Shaping a minibinder against RsfS

A protein surface that mixes greasy side chains with charged ones poses a chemical problem: a binder must cover the nonpolar parts without stripping water from charges it cannot pair. The target here was such a surface on the ribosomal silencing factor RsfS from Verrucomicrobiota, and the binder was a 94-residue miniprotein. Every structure and every effect on binding described below was predicted by computer, not measured.

Target sequence: MKKPSGLALAKLCREISLDKKALNPVIIDLRNIASMTDYFVIVSAQSEPQLKAIANALEKTLKDDHGVRPIATDGFPASQWIVVDYGDVLVHIFHETKRKMYALEELWGDAPVIA

Starting binder: MERLEVSLDMDIDREKKTVKIVLKSGDKVVEKEFKVKSVDLEDIADEVTKALKELVVELAEKLGILPGYVAVRVKDGRLEVMILGPGYPVFVVF

Predicted starting complex, target first:
């Protein structure tokens, strides 16, 4: 069984998030810019329960269907930002009101965005 | 949103088994110095992670912002540190 990694994992994370009604997903390619990770997946949620639902769906689906587990999961629905860290892919789940405050897309604005 | 400048300095003394970490932004400084029981870099990374998470919360309180995400990894015999906070990144190798 092939375990997804890299871009394939990033696209899977986007798909799973969309199944849970995440909004405005982006994948940012960091391979030529950063040393710690290869891709950011950034999505928005409209409520704290939805933040939790997206994070739970990522972990469950990737574990059950693909044998992939995160290195770490951090953040709280009350903080309105959850990170699911798979090593070469970091998934950022933001409440829509906080996403621009963290400015991850602006900080990496020169990086390619994958449609 | 205006970017913040955040700097991280760390001194790992394997002979004394001590680590000193300084995290600052402008005139706000938070720091911690502690002993480690192992010179193994993976064990040091675990202790650094705990200390950094505390320091990031302390800095966030002084700045009036939300705390950032901290990751510490061992790669090629060095510590790689990532902090992602509101309006700032930190990427440093030690």

Each round mutated the best design so far, initially the starting binder, and was compared with it.

Round 1 changed proline 67 to leucine and phenylalanine 91 to histidine, and predicted binding was weaker. The binder's loop residue Pro67 had made a backbone hydrogen bond to target Tyr102, whereas leucine found no steady partner. On strand 6, histidine lay against target Ser35, giving up the phenyl ring's contacts with Met36 and Trp108. Either loss could have mattered.

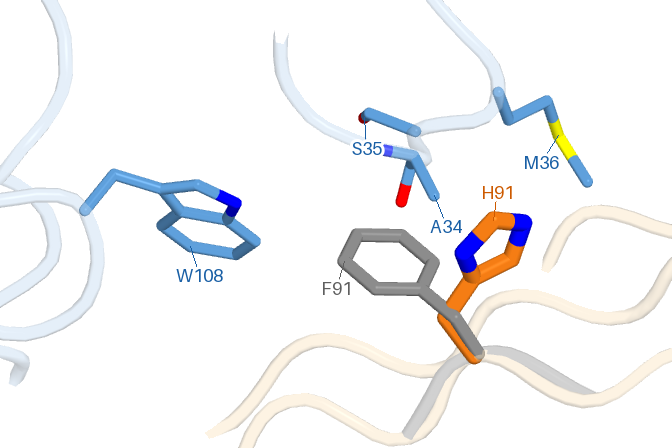
Phenylalanine 91 to histidine near target Ser35, Met36 and Trp108, with the old side chain gray, the new one orange and target residues blue. Only one of the repeated predictions is pictured each time, with dashes for its possible hydrogen bonds; the discussion ignores those that don't recur across predictions.

In round 2, tyrosine 69 to aspartate was predicted to diminish binding sharply. From strand 4, the tyrosine had rested on target Asp74, Trp81 and Val83 and hydrogen-bonded to Asp85. The mutant could not be placed reliably on the target, plausibly because it lost the ring and brought a negative charge toward two others.

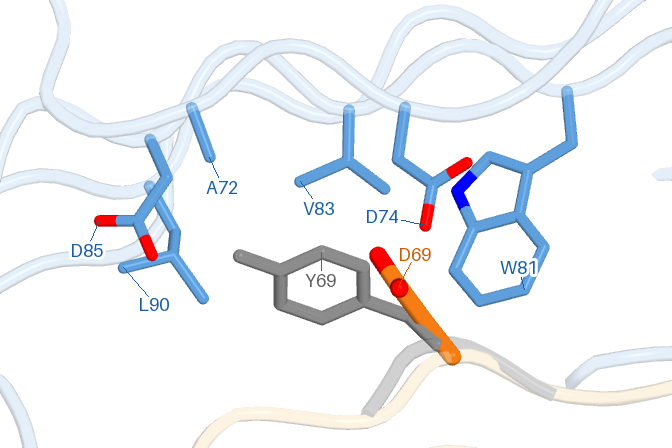
Tyrosine 69 to aspartate, overlaid on the earlier pose, with target Asp74, Trp81, Val83 and Asp85.

Round 3 tried tyrosine 69 to glycine, and predicted binding was much weaker. Again no dependable complex emerged. Glycine carries no charge, so losing the tyrosine's ring and hydroxyl may explain both results even without repulsion.

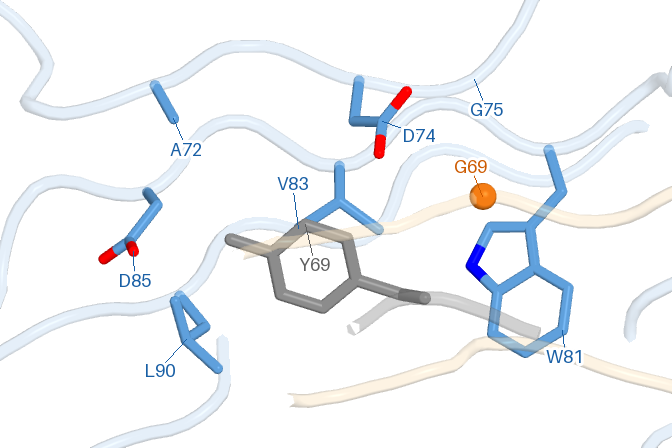
Tyrosine 69 to glycine, with target Asp74, Trp81, Val83 and Asp85.

Arginine 73 to tryptophan, in round 4, was predicted to diminish binding greatly. This strand 4 arginine had formed a salt bridge with target Asp85 and hydrogen bonds to the backbone of Met36 and Gly87. The mutant's position was uncertain, but a neutral indole could not have replaced that charge pairing.

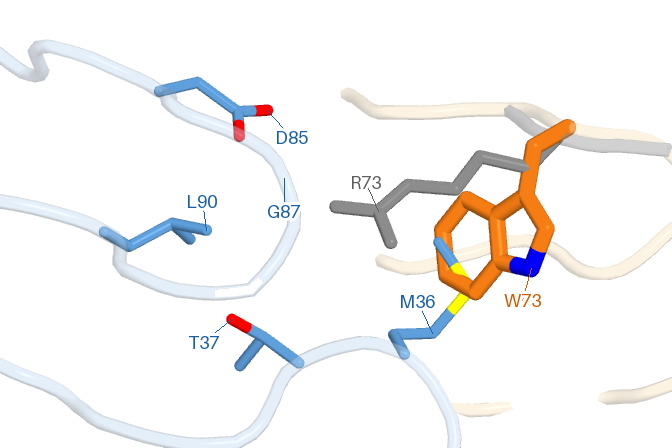
Arginine 73 to tryptophan, overlaid on the earlier pose, with target Met36, Asp85 and Gly87.

Round 5 combined glycine 68 to leucine with leucine 84 to asparagine, and predicted binding was far weaker. The loop glycine had only grazed target Trp81, while the strand 5 leucine had leaned on target Phe40. The model settled on no convincing arrangement. A crowded loop or a polar amide beside an aromatic ring could have been responsible.

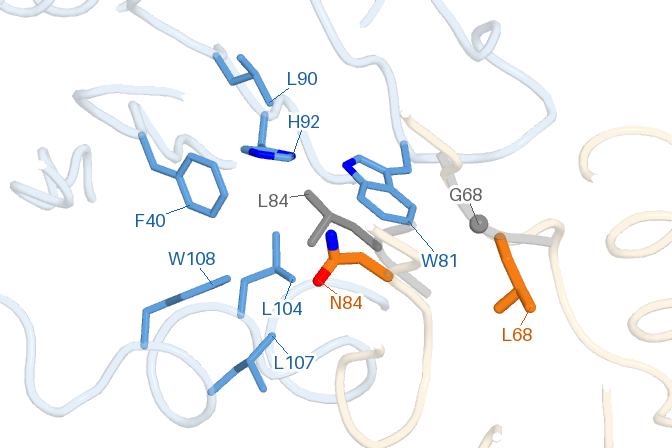
Leucine 84 to asparagine and glycine 68 to leucine, with target Phe40 and Trp81.

Round 6 made methionine 1 to proline and proline 89 to alanine, which together were predicted to boost binding greatly. At the binder's tip, proline merely brushed target Lys100, Met101 and Ala103, where methionine had packed against Met101. On strand 6, alanine kept target Trp108 but released Leu107. Elsewhere, binder Leu66 reached target Ala78 and Ser79, and binder Tyr69 reached target Phe76. The mutated residues' own contacts did not explain the gain, though the binder may have seated differently. Both mutations were carried forward.

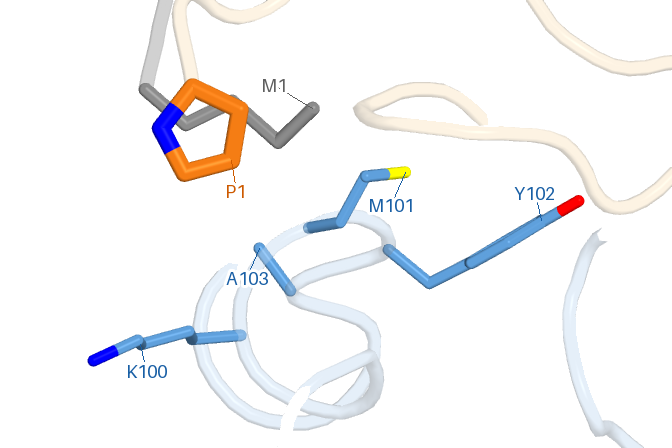
Methionine 1 to proline, with target Lys100, Met101 and Ala103.

With phenylalanine 91 to lysine in round 7, predicted binding was weaker. The ring had sat against target Ala34 and Trp108, but lysine only skimmed Ile33, Ala34 and Ser35. As histidine had hinted, this spot seemed to prefer a nonpolar ring that reached the tryptophan.

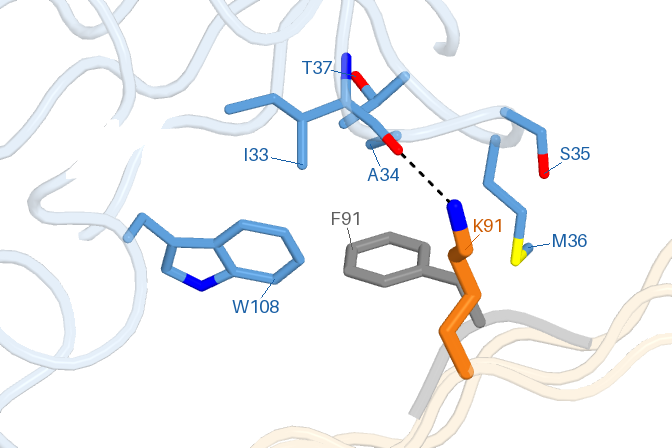
Phenylalanine 91 to lysine, with target Ile33, Ala34, Ser35 and Trp108.

Round 8, valine 81 to leucine, was predicted to diminish binding. Both strand 5 side chains made only glancing contact with target Met36, so the cause was unclear. Contacts shifted elsewhere, with binder Arg3 leaving target Leu107 and binder Leu66 leaving target Ala78 and Ser79, which suggested an indirect effect.

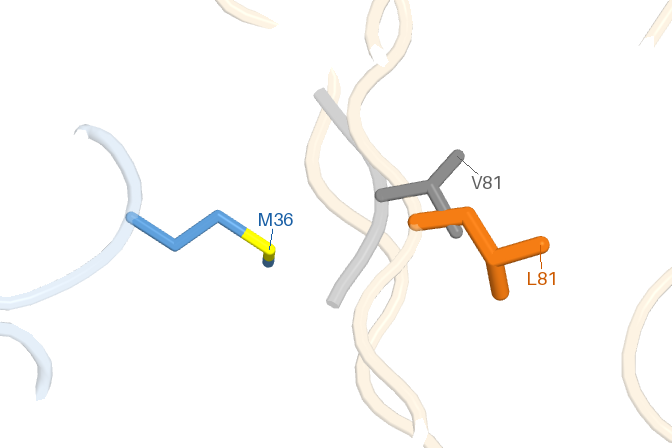
Valine 81 to leucine, with target Met36.

Round 9 changed alanine 71 to leucine, and predicted binding was stronger. From strand 4, alanine had scarcely reached target Met36 and Asp85. Leucine packed against Met36 and Leu90, probably filling a nonpolar gap, and binder Leu84 gained contact with target Leu104. This became the best design so far.

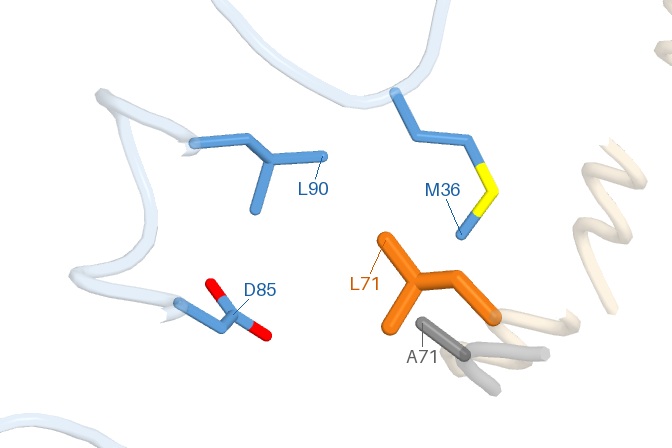
Alanine 71 to leucine, with target Met36, Asp85 and Leu90.

In round 10, glutamate 80 to histidine was predicted to boost binding. The strand 5 glutamate had hardly met target Met36, whereas histidine lay against Ser35 and Met36 and hydrogen-bonded to the serine. Binder Lys75 gained a hydrogen bond to that serine's backbone, and binder Met82 reached target Phe40 and Leu90. These gains apparently outweighed losing binder Arg73's hydrogen bonds to the target backbone and the salt bridge from binder Lys53 to target Asp74. The histidine was kept.

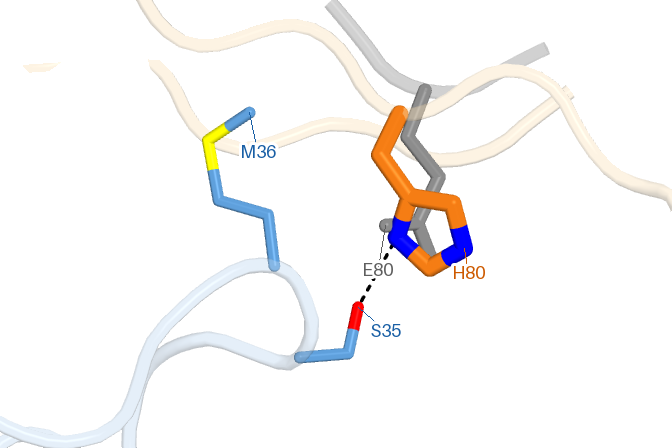
Glutamate 80 to histidine, with target Ser35 and Met36.

Round 11 reverted alanine 89 to proline, leaving predicted binding about the same. Proline regained target Leu107 alongside Trp108 with no evident benefit, so alanine stayed. This pointed to the binder's Pro1 as the likelier source of the round 6 gain, although the design had changed since then.

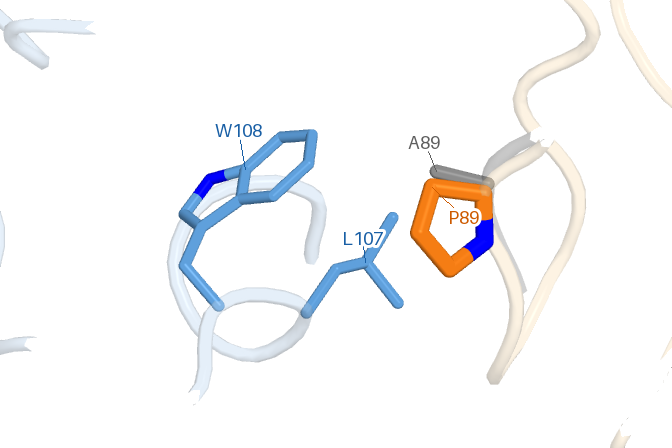
Alanine 89 to proline, with target Leu107 and Trp108.

Lysine 75 to leucine and glycine 85 to leucine, paired in round 12, were predicted to diminish binding. On strand 4, Leu75 traded the hydrogen bond to target Ser35 for packing against Ser35 and Met36. On strand 5, glycine had lightly touched target Tyr102, Leu104 and Leu107, while leucine grazed only Tyr102. Binder Leu71 also lost target Leu90. The polar contacts lost in round 10 returned but seemingly did not compensate, and neither mutation could be singled out.

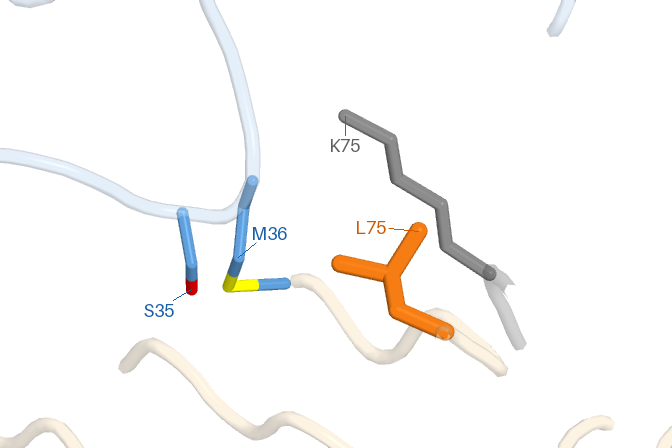
Lysine 75 to leucine, with target Ser35 and Met36.

Round 13 tested leucine 71 to glutamate, and predicted binding was weaker. Glutamate still touched target Met36 but lost Leu90 and placed a negative charge near Asp85. Together with the earlier alanine, this suggested that the position needed uncharged bulk.

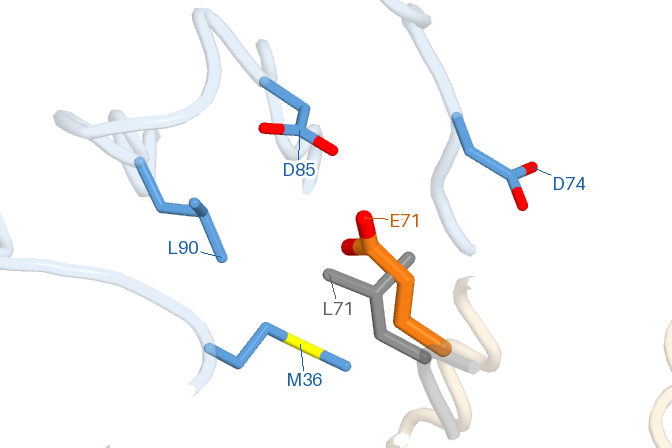
Leucine 71 to glutamate, with target Met36, Asp85 and Leu90.

Leucine 66 to alanine, in round 14, made little difference to predicted binding. The shortened loop residue kept target Tyr102 and let go of Met101, a contact that appeared dispensable. Leucine was retained.

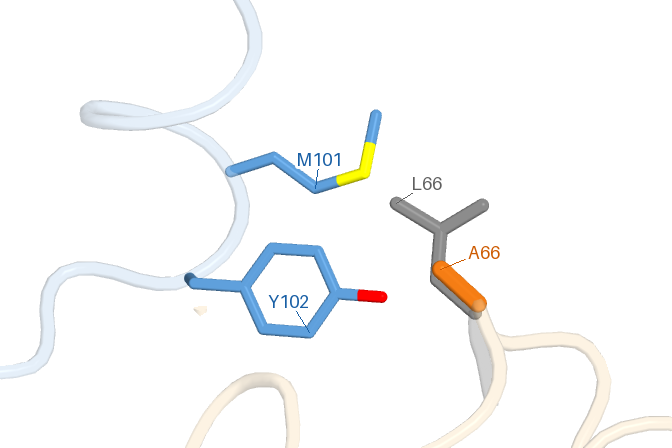
Leucine 66 to alanine, with target Met101 and Tyr102.

In round 15, arginine 73 to leucine was predicted to diminish binding severely. Leucine preserved the packing on target Met36 but not the salt bridge to Asp85, and binder Leu71, His80 and Phe91 each lost a contact. Since arginine's hydrogen bonds to the target backbone had already gone, its charge pairing was probably what both leucine and tryptophan lacked.

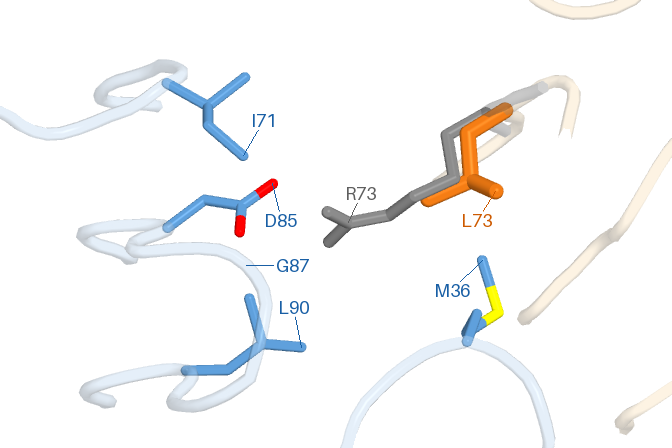
Arginine 73 to leucine, with target Met36 and Asp85.

Round 16 joined leucine 66 to glutamate with histidine 80 to leucine, and predicted binding was much weaker. Glutamate left target Tyr102, kept Met101 and formed a salt bridge with Lys98. Leu80 held target Met36 but lost Ser35, and the contacts that binder Lys75 and Met82 had gained in round 10 vanished. That made the missing histidine a plausible cause, though glutamate was never tested alone.

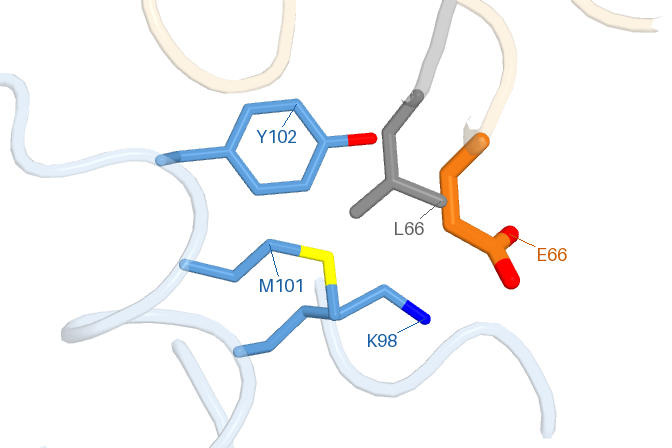
Leucine 66 to glutamate, with target Lys98, Met101 and Tyr102.

Round 17 brought leucine 84 to methionine and phenylalanine 91 to isoleucine, which were predicted to diminish binding markedly. Methionine added target His92 to the leucine's partners, Phe40 and Leu104. Isoleucine kept target Trp108 but no longer covered Ile33 and Ala34. Nonpolar character alone seemed insufficient, though the two effects could not be separated.

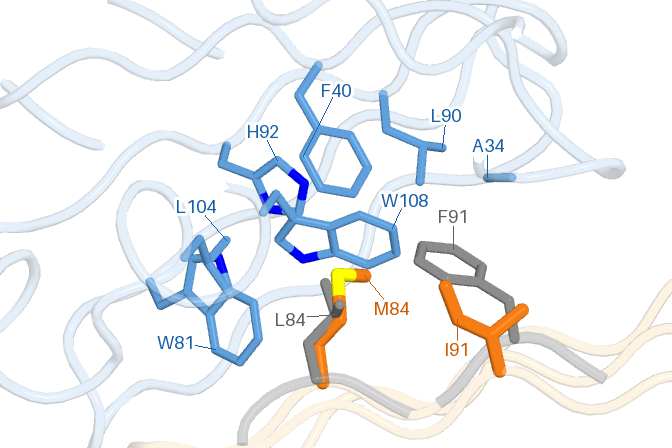
Leucine 84 to methionine and phenylalanine 91 to isoleucine, with target Ala34, Phe40, His92, Leu104 and Trp108.

The best design overall came from round 10 and carried methionine 1 to proline, alanine 71 to leucine, glutamate 80 to histidine and proline 89 to alanine. Its interface was modelled with confidence, and its predicted binding was far stronger than the starting binder's.

Final binder: PERLEVSLDMDIDREKKTVKIVLKSGDKVVEKEFKVKSVDLEDIADEVTKALKELVVELAEKLGILPGYVLVRVKDGRLHVMILGPGYAVFVVF

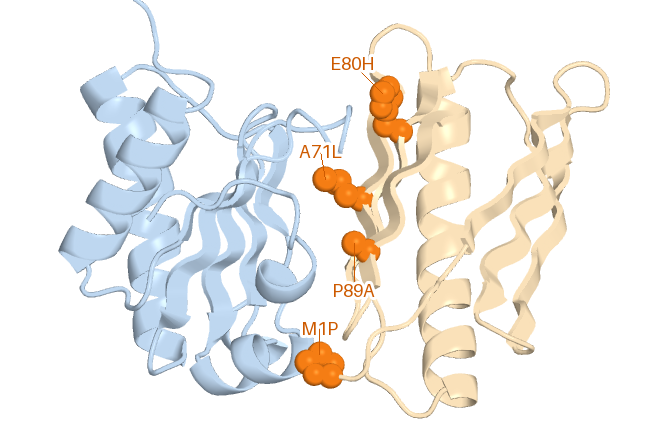
The whole final complex, with the target pale blue, the binder pale orange and side chains that differ from the start as orange spheres.

Against this target, the predictions favored two anchors on the binder: Tyr69, with its ring across target Asp74, Trp81 and Val83, and the positive Arg73, paired with target Asp85. Around them, they favored nonpolar Leu71 against target Met36 and Leu90, a hydrogen-bonding His80 at target Ser35, and aromatic Phe91 spanning target Ile33, Ala34 and Trp108. Evidence for the binder's Pro1, Pro67, Lys75 and Leu84 came only from paired mutations, while its positions 66 and 89 accepted alanine. The predictions disfavored removing either anchor, putting an acid near target Asp85, charging binder position 91 and enlarging binder Val81 to leucine.